Target: AAEL009109-PA, from Culicidae

Target sequence: MTPAMVQDRLAPENIESFVNDCLREDLKLYEQQLNRLNADIMEYVQLKNMIENIQENSGEGFKTQVNIGGNFFMKAKADRVQRILVDVGLKHFLEFTLDEALKFVDMKVKVLTKQADVIRDKSVETRANIKLALMVIGDKNMMYGDTER

Starting binder sequence: MSLSKLKKISKEEFEEAKKYFLKKVDEIENADDDEEIFELSDELPNPELFFDIPVEDDEAYVITPDGYIKIN

The predicted pose of the binder on its target:
């Protein structure tokens, strides 16, 4: 091994710095995005389940609070529920029939799931790149050690 | 009742805006292409575009044919 090879951009410390400064930071950001997206999806799925329960019971004797996209609550007992208020963005509530609300919720779950799939694929790719970079570091350390006998 | 009086649109205009909003919801639900889904969904997050209602920090509104009602 020559001194010029030690200063190569592929030297183990340069690769390790790239992994730590770039790839691991990207992975952390993706994980944070996934946690938020999954939490949002779960809230919409809970709303969907509530709406389906209301429809199954014909809207009879229903008492509950629901949280979707922020703090949304039904604040009154209802003997027959045919319409609900849904946050359609930035705490703007629109009155929907139960069928309209199901369409909105299905759309939101679809969009959020696709966003999560994109982020999950990026996370998998980043983890693979980290693994490959660490294998390269391991191979270079063996070569440098053998050369420096 | 002393609502935040905000009559901006007629009842007919409100129903047309709601119908248009729900049509966009249907378009997103039926779209198969990821780029189309994302482009269409970017148009929906701004309810003020469909209902001409201002956005204020920490305030919540119900959108009605007669205007919007503050609920917090």

All structures and binding outcomes described here were computed from models of the target–binder complex, not measured.

## Trial 1: Asp26 and Val55

The binder received arginine in place of Asp26, which formed a salt bridge with target Lys103, and serine in place of Val55, which lay against target Leu90. Predicted affinity fell sharply, and the starting sequence remained the working design. The variant could not be placed reliably on the target. Arginine may have repelled Lys103, but the two mutations were not tested separately.

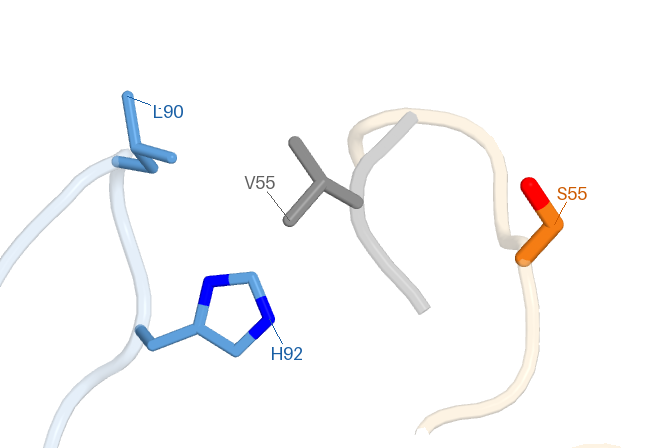
Serine in place of Val55, with the variant overlaid on the earlier pose near target Leu90 and His92 (old side chain gray, new orange, target residues blue). The close-ups each come from a single predicted structure, whose polar contacts are dashed; the description keeps to bonds found in a majority of the models.

## Trial 2: Glu48

Tyrosine went in place of Glu48, a binder loop residue that only grazed target Leu90. The variant ranked about level with the working design and was not kept. The new ring rested against target His92, while binder Pro54 lost its backbone hydrogen bond to that residue. An extra aromatic contact here apparently added little.

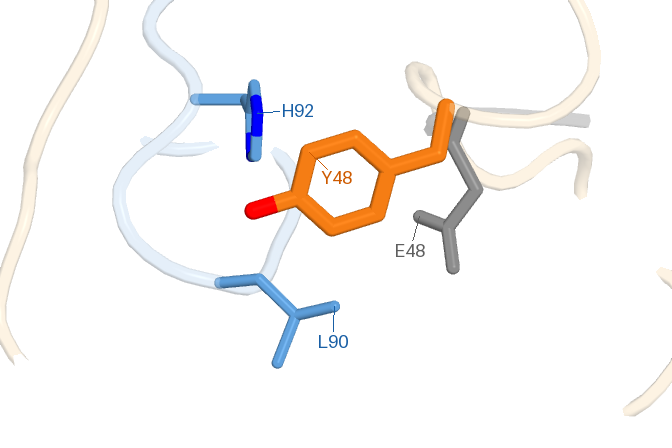
Tyrosine in place of Glu48, with target Leu90 and His92.

## Trial 3: Asp26 and Ile63

This trial put leucine in place of Asp26, the partner of target Lys103, and valine in place of Ile63, a binder strand residue that touched target His92 and paired backbones with target Phe93. The variant was expected to be a weaker binder and was dropped. Leu26 met Lys103 without a salt bridge, Val63 lost both of isoleucine's contacts, and the pose shifted. Disturbed strand pairing was a plausible cause, though either mutation could have contributed.

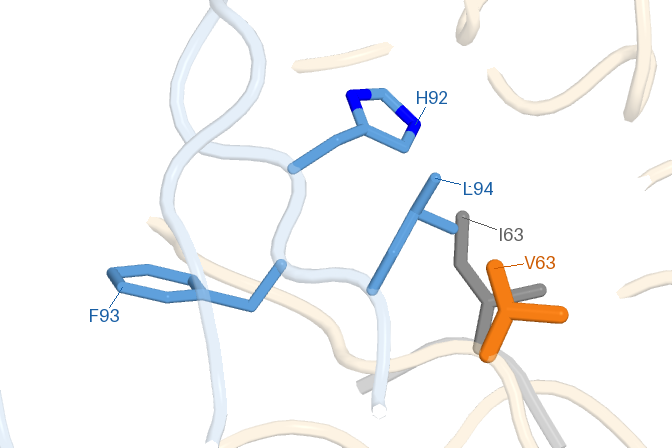
Valine in place of Ile63, with target His92, Phe93 and Leu94.

## Trial 4: Val55

The binder loop took glutamate in place of Val55, which had leaned on target Leu90. Predicted affinity held steady, and the working design stood. Glu55 made no lasting target contact, while binder Ile63 gained a backbone hydrogen bond with target Glu95. The valine contact seemed dispensable, which cast more suspicion on the arginine in trial 1.

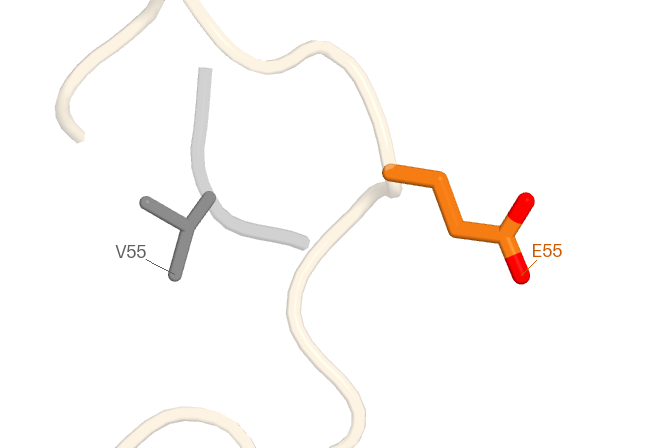
Glutamate in place of Val55, with the old binder overlaid on the new pose and no target residue near enough to draw.

## Trial 5: Asn30 and Pro47

The mutations were glutamate in place of Asn30, which brushed target Lys110, and isoleucine in place of Pro47, which sat against target Val88, Gly89 and His92. The pair scored about even with the working design and was set aside. Glu30 formed no salt bridge with the lysine. Ile47 lost Gly89 but kept Val88 and His92, so another nonpolar side chain apparently served much as proline had.

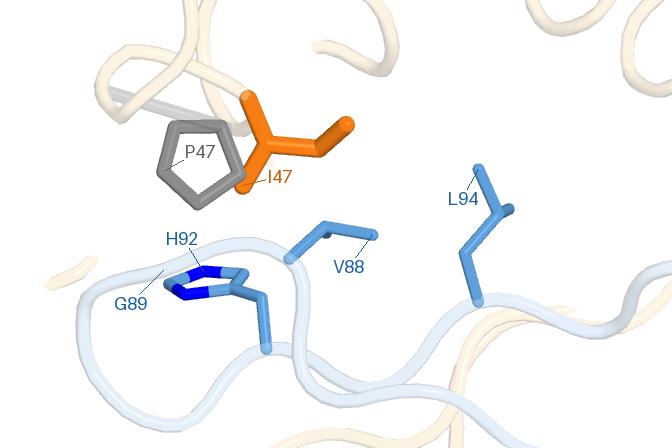
Isoleucine in place of Pro47, with target Val88, Gly89, His92 and Leu94.

## Trial 6: Asp26

Glutamine in place of Asp26 removed the binder charge that had paired with target Lys103. Predicted affinity was essentially unchanged, and aspartate was retained. Gln26 only skimmed the lysine. The salt bridge therefore looked optional, and its loss alone was unlikely to explain trials 1 and 3.

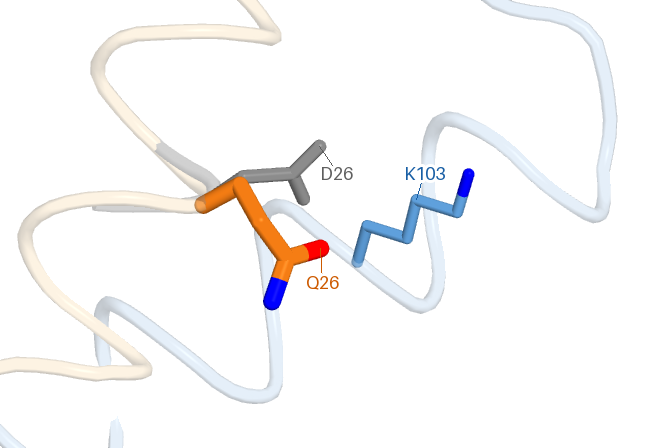
Glutamine in place of Asp26, with target Lys103.

## Trial 7: Ile63

The binder strand received tryptophan in place of Ile63, which contacted target His92 and hydrogen-bonded to the backbone of target Phe93. The variant ranked alongside the working design without replacing it. Trp63 preserved both interactions and also reached target Leu94. There was evidently room for a large ring, but no clear reward for it.

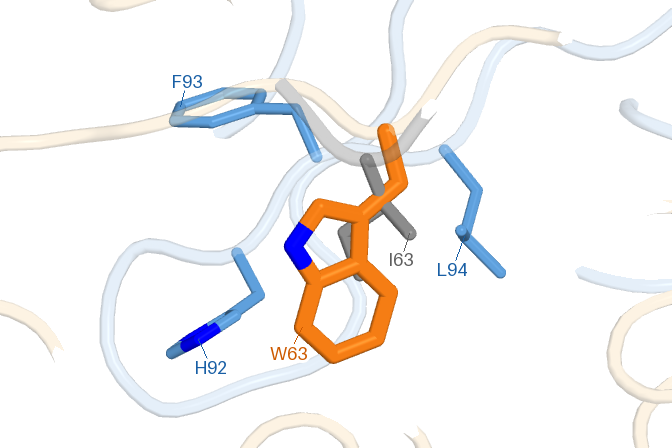
Tryptophan in place of Ile63, with target His92, Phe93 and Leu94.

## Trial 8: Ile28 and Leu44

In the binder's helices, valine went in place of Ile28 and isoleucine in place of Leu44. Ile28 had pressed against target Met107 and made a backbone hydrogen bond to target Lys110, while Leu44 had only grazed Met107. Predicted affinity stayed about the same, and neither mutation was kept. Val28 retained both interactions and Ile44 met the methionine more fully, suggesting that this nonpolar patch accepted similar aliphatic side chains.

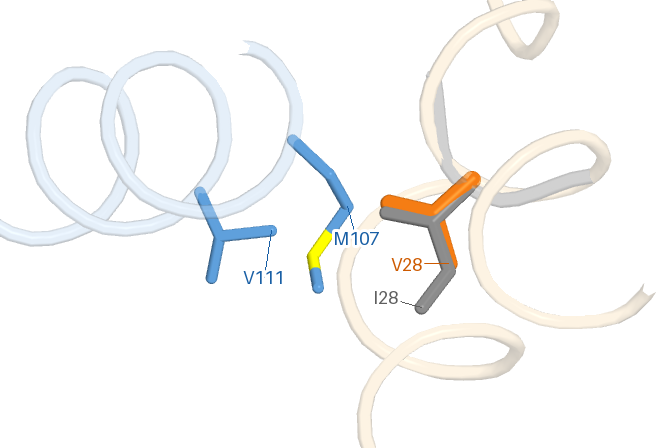
Valine in place of Ile28, with target Met107 and Val111.

## Trial 9: Asp34 and Ile63

Glutamate in place of Asp34, which formed a salt bridge with target Lys114, was combined with methionine in place of Ile63, the binder's contact with target His92 and Phe93. The variant scored below the working design and was discarded. Glu34 lost the bridge despite having the same charge, perhaps because of its extra length. Met63 kept the backbone pairing but traded His92 for target Leu94. Either change could have been responsible.

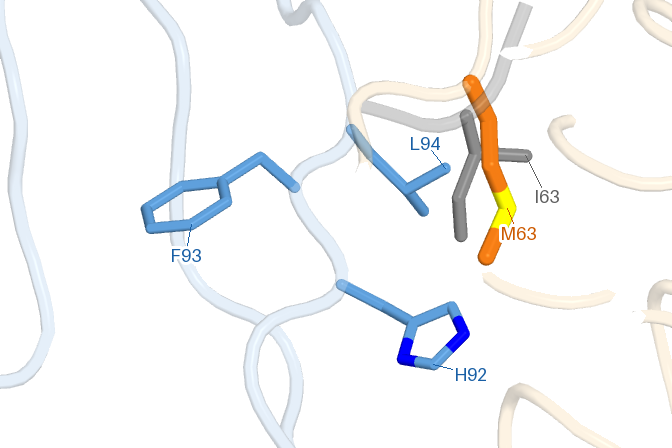
Methionine in place of Ile63, with target His92, Phe93 and Leu94.

## Trial 10: Tyr61

The mutation was glutamine in place of Tyr61, a binder strand residue that lay against target His92 and made backbone hydrogen bonds with target Lys91 and Phe93. It was expected to leave affinity much as it was, and was not adopted. Gln61 kept all these interactions, so the position probably worked more through its backbone than through its ring.

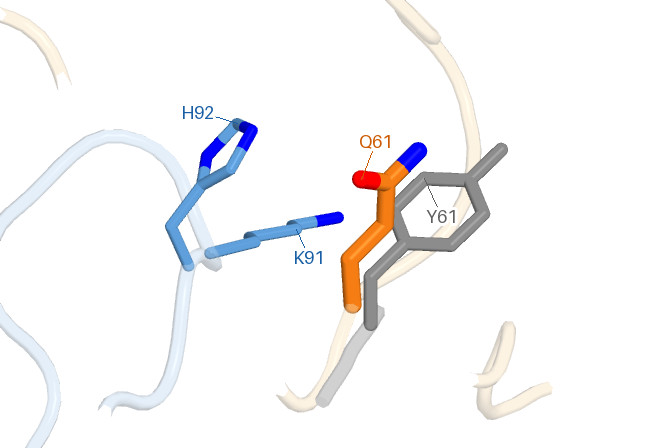
Glutamine in place of Tyr61, with target Lys91 and His92.

## Trial 11: Ile28 and Pro54

This variant carried tryptophan in place of Ile28, which contacted target Met107 and Lys110, and aspartate in place of Pro54, whose backbone hydrogen-bonded to target His92. It ranked far worse and was dropped. The modelling gave no dependable binding arrangement. Tryptophan may have been too bulky where valine had fitted, or losing proline may have loosened the binder loop. The Pro54 hydrogen bond itself seemed an unlikely cause, since several neutral variants had also lacked it.

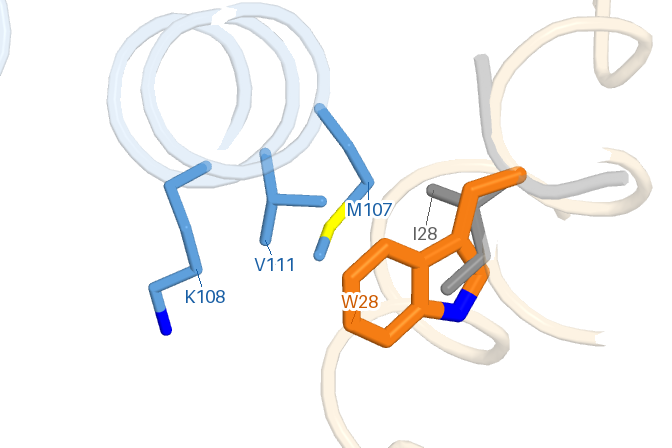
Tryptophan in place of Ile28, with the variant overlaid on the earlier pose near target Met107, Lys108 and Val111.

## Trial 12: Glu29 and Val62

The binder took methionine in place of Glu29 and alanine in place of Val62. Glu29 had sat against the like-charged target Asp106, with its backbone bonded to target Lys110, and Val62 had touched target Leu85. Predicted affinity rose, and this became the working design.

Met29 kept the hydrogen bond and lay across Asp106, Met107 and Lys110 of the target, while Ala62 still reached Leu85. Exchanging charge repulsion for nonpolar contact was the likeliest explanation, although neither mutation was tried alone.

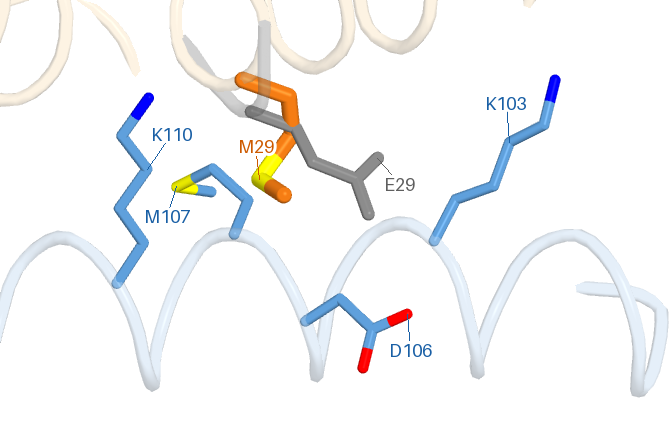
Methionine in place of Glu29, with target Lys103, Asp106, Met107 and Lys110.

## Trial 13: Asn30

Valine was put in place of Asn30, a binder helix residue in glancing contact with target Lys110. The variant scored on a par with the working design, which was retained. Val30 was just as peripheral as asparagine and glutamate had been, so this side chain probably mattered little.

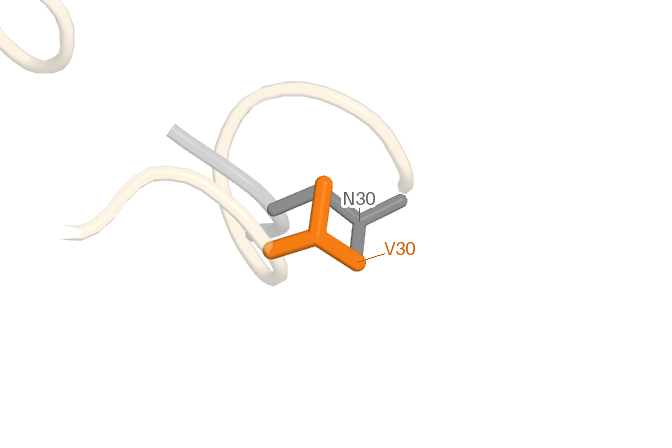
Valine in place of Asn30, with no target residue near enough to draw.

## Trial 14: Phe21

The binder helix received serine in place of Phe21, whose ring nestled among target Val88, Leu94, Phe96 and Phe104. The mutation was expected to reduce affinity and was not kept. Ser21 only brushed Leu94, and binder Phe51 and Ile53 lost their contacts with target Leu94 and His92, respectively. A small polar side chain presumably left this hydrophobic patch unfilled.

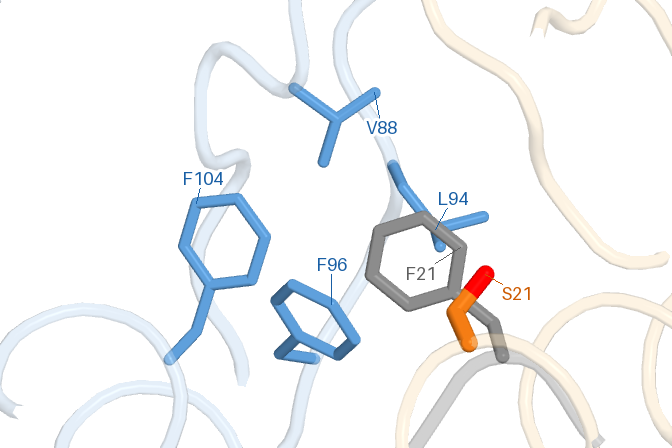
Serine in place of Phe21, with target Val88, Leu94, Phe96 and Phe104.

## Trial 15: Pro45

Alanine went in place of Pro45, a binder helix residue that lightly touched target Val88, Gly89 and Leu90. The variant was expected to be a stronger binder and became the working design. Ala45 made the same faint contacts. Binder Pro47 settled against Gly89, while binder Val55 and Ile63 lost their contacts with Leu90 and target His92, respectively. These shifts did not clearly explain the gain; alanine may simply have suited the helix better.

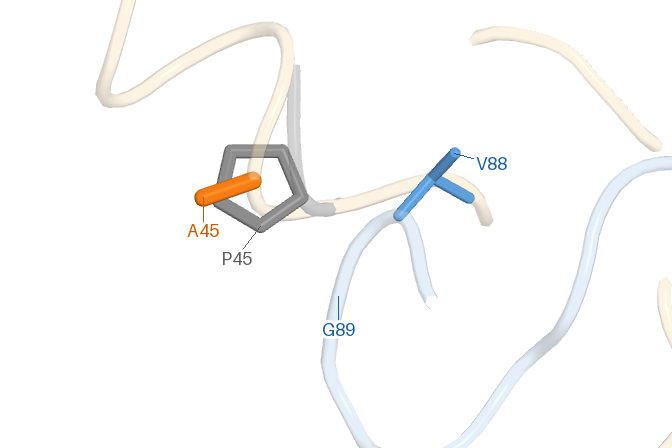
Alanine in place of Pro45, with target Val88 and Gly89.

## Trial 16: Glu48 and Phe51

One binder loop received alanine in place of Glu48, which had no lasting target contact, and glutamine in place of Phe51, which rested on target Leu94. Predicted affinity fell steeply, and both were discarded. Neither new residue held on to the target, and binder Lys18 lost its contact with Leu94 and its hydrogen bond to the backbone of target Glu95. Removing the aromatic cover over Leu94 was the likelier cause, though it was not isolated.

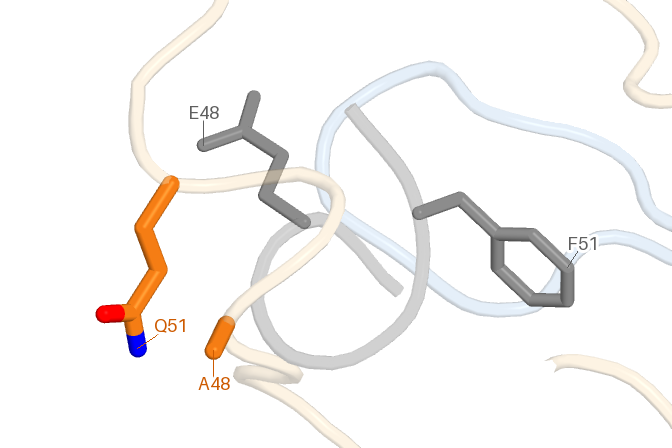
Glutamine in place of Phe51 and alanine in place of Glu48, with the old binder overlaid on the new pose and no target residue near enough to draw.

## Trial 17: Phe14 and Glu59

The binder mutations were tyrosine in place of Phe14, which lay against target Leu94, and valine in place of Glu59, which grazed target His92. The variant ranked about the same, so the working design stood. Tyr14 hydrogen-bonded to the backbone of target Glu95 as binder Lys18 lost that bond, probably an even exchange. Val59 only skimmed target Leu90 and Lys91.

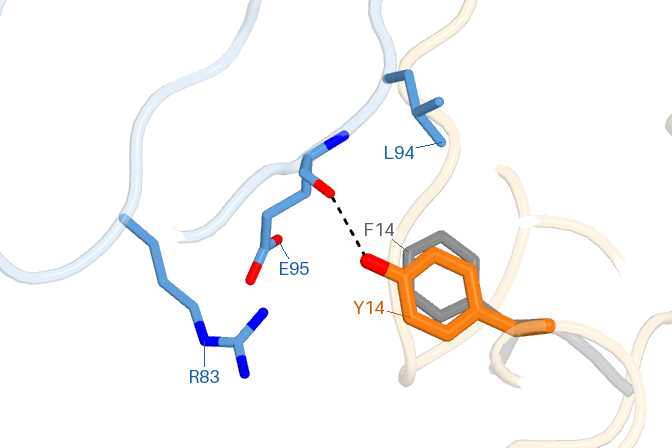
Tyrosine in place of Phe14, with target Arg83, Leu94 and Glu95.

## Trial 18: Met29 and Pro47

Phenylalanine in place of Met29, which spanned target Asp106, Met107 and Lys110, was paired with isoleucine in place of Pro47, which met target Val88, Gly89 and His92. Predicted affinity hardly moved, and neither was adopted. Phe29 kept Asp106, Met107 and the backbone bond to Lys110, while Ile47 again kept Val88 and His92. Both binder positions appeared to accept more than one nonpolar shape.

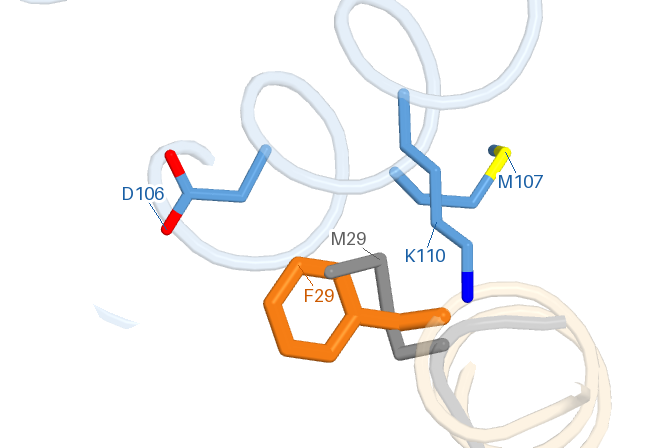
Phenylalanine in place of Met29, with target Asp106, Met107 and Lys110.

## The best design and what the predictions favored

The design from trial 15 was the best overall. It carried methionine in place of Glu29, alanine in place of Pro45 and alanine in place of Val62. It ranked far better than the start, and its interface was predicted with confidence.

Final binder sequence: MSLSKLKKISKEEFEEAKKYFLKKVDEIMNADDDEEIFELSDELANPELFFDIPVEDDEAYAITPDGYIKIN

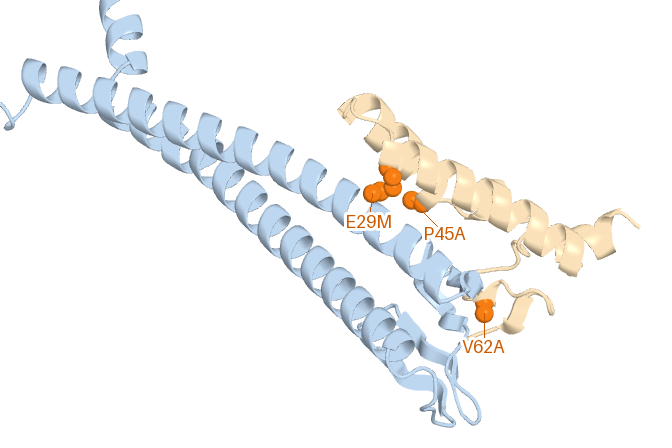
The whole final complex, with the target pale blue, the binder pale orange and the side chains that differ from the start as orange spheres.

The predictions favored hydrophobic cover over target Val88, Leu94, Phe96 and Phe104, supplied by binder Phe21 and probably supported by Phe51. Along the target helix, they favored a nonpolar residue at binder position 29, beside Asp106 and Met107, and a modest aliphatic one at 28. Binder Asp34, paired with target Lys114, looked worth preserving, whereas the bridge from binder Asp26 to target Lys103 was optional.

Binder positions 61 and 63 paired backbones with the target strand around Phe93 and tolerated glutamine and tryptophan, respectively. Alanine was preferred to proline at binder position 45, while the side chains at 30 and 55 seemed to matter little.

The clearest thing to avoid was a small polar residue at binder position 21. Paired mutations also cautioned, less certainly, against arginine at 26, tryptophan at 28, glutamate at 29 or 34, glutamine at 51, aspartate at 54, and valine or methionine at 63.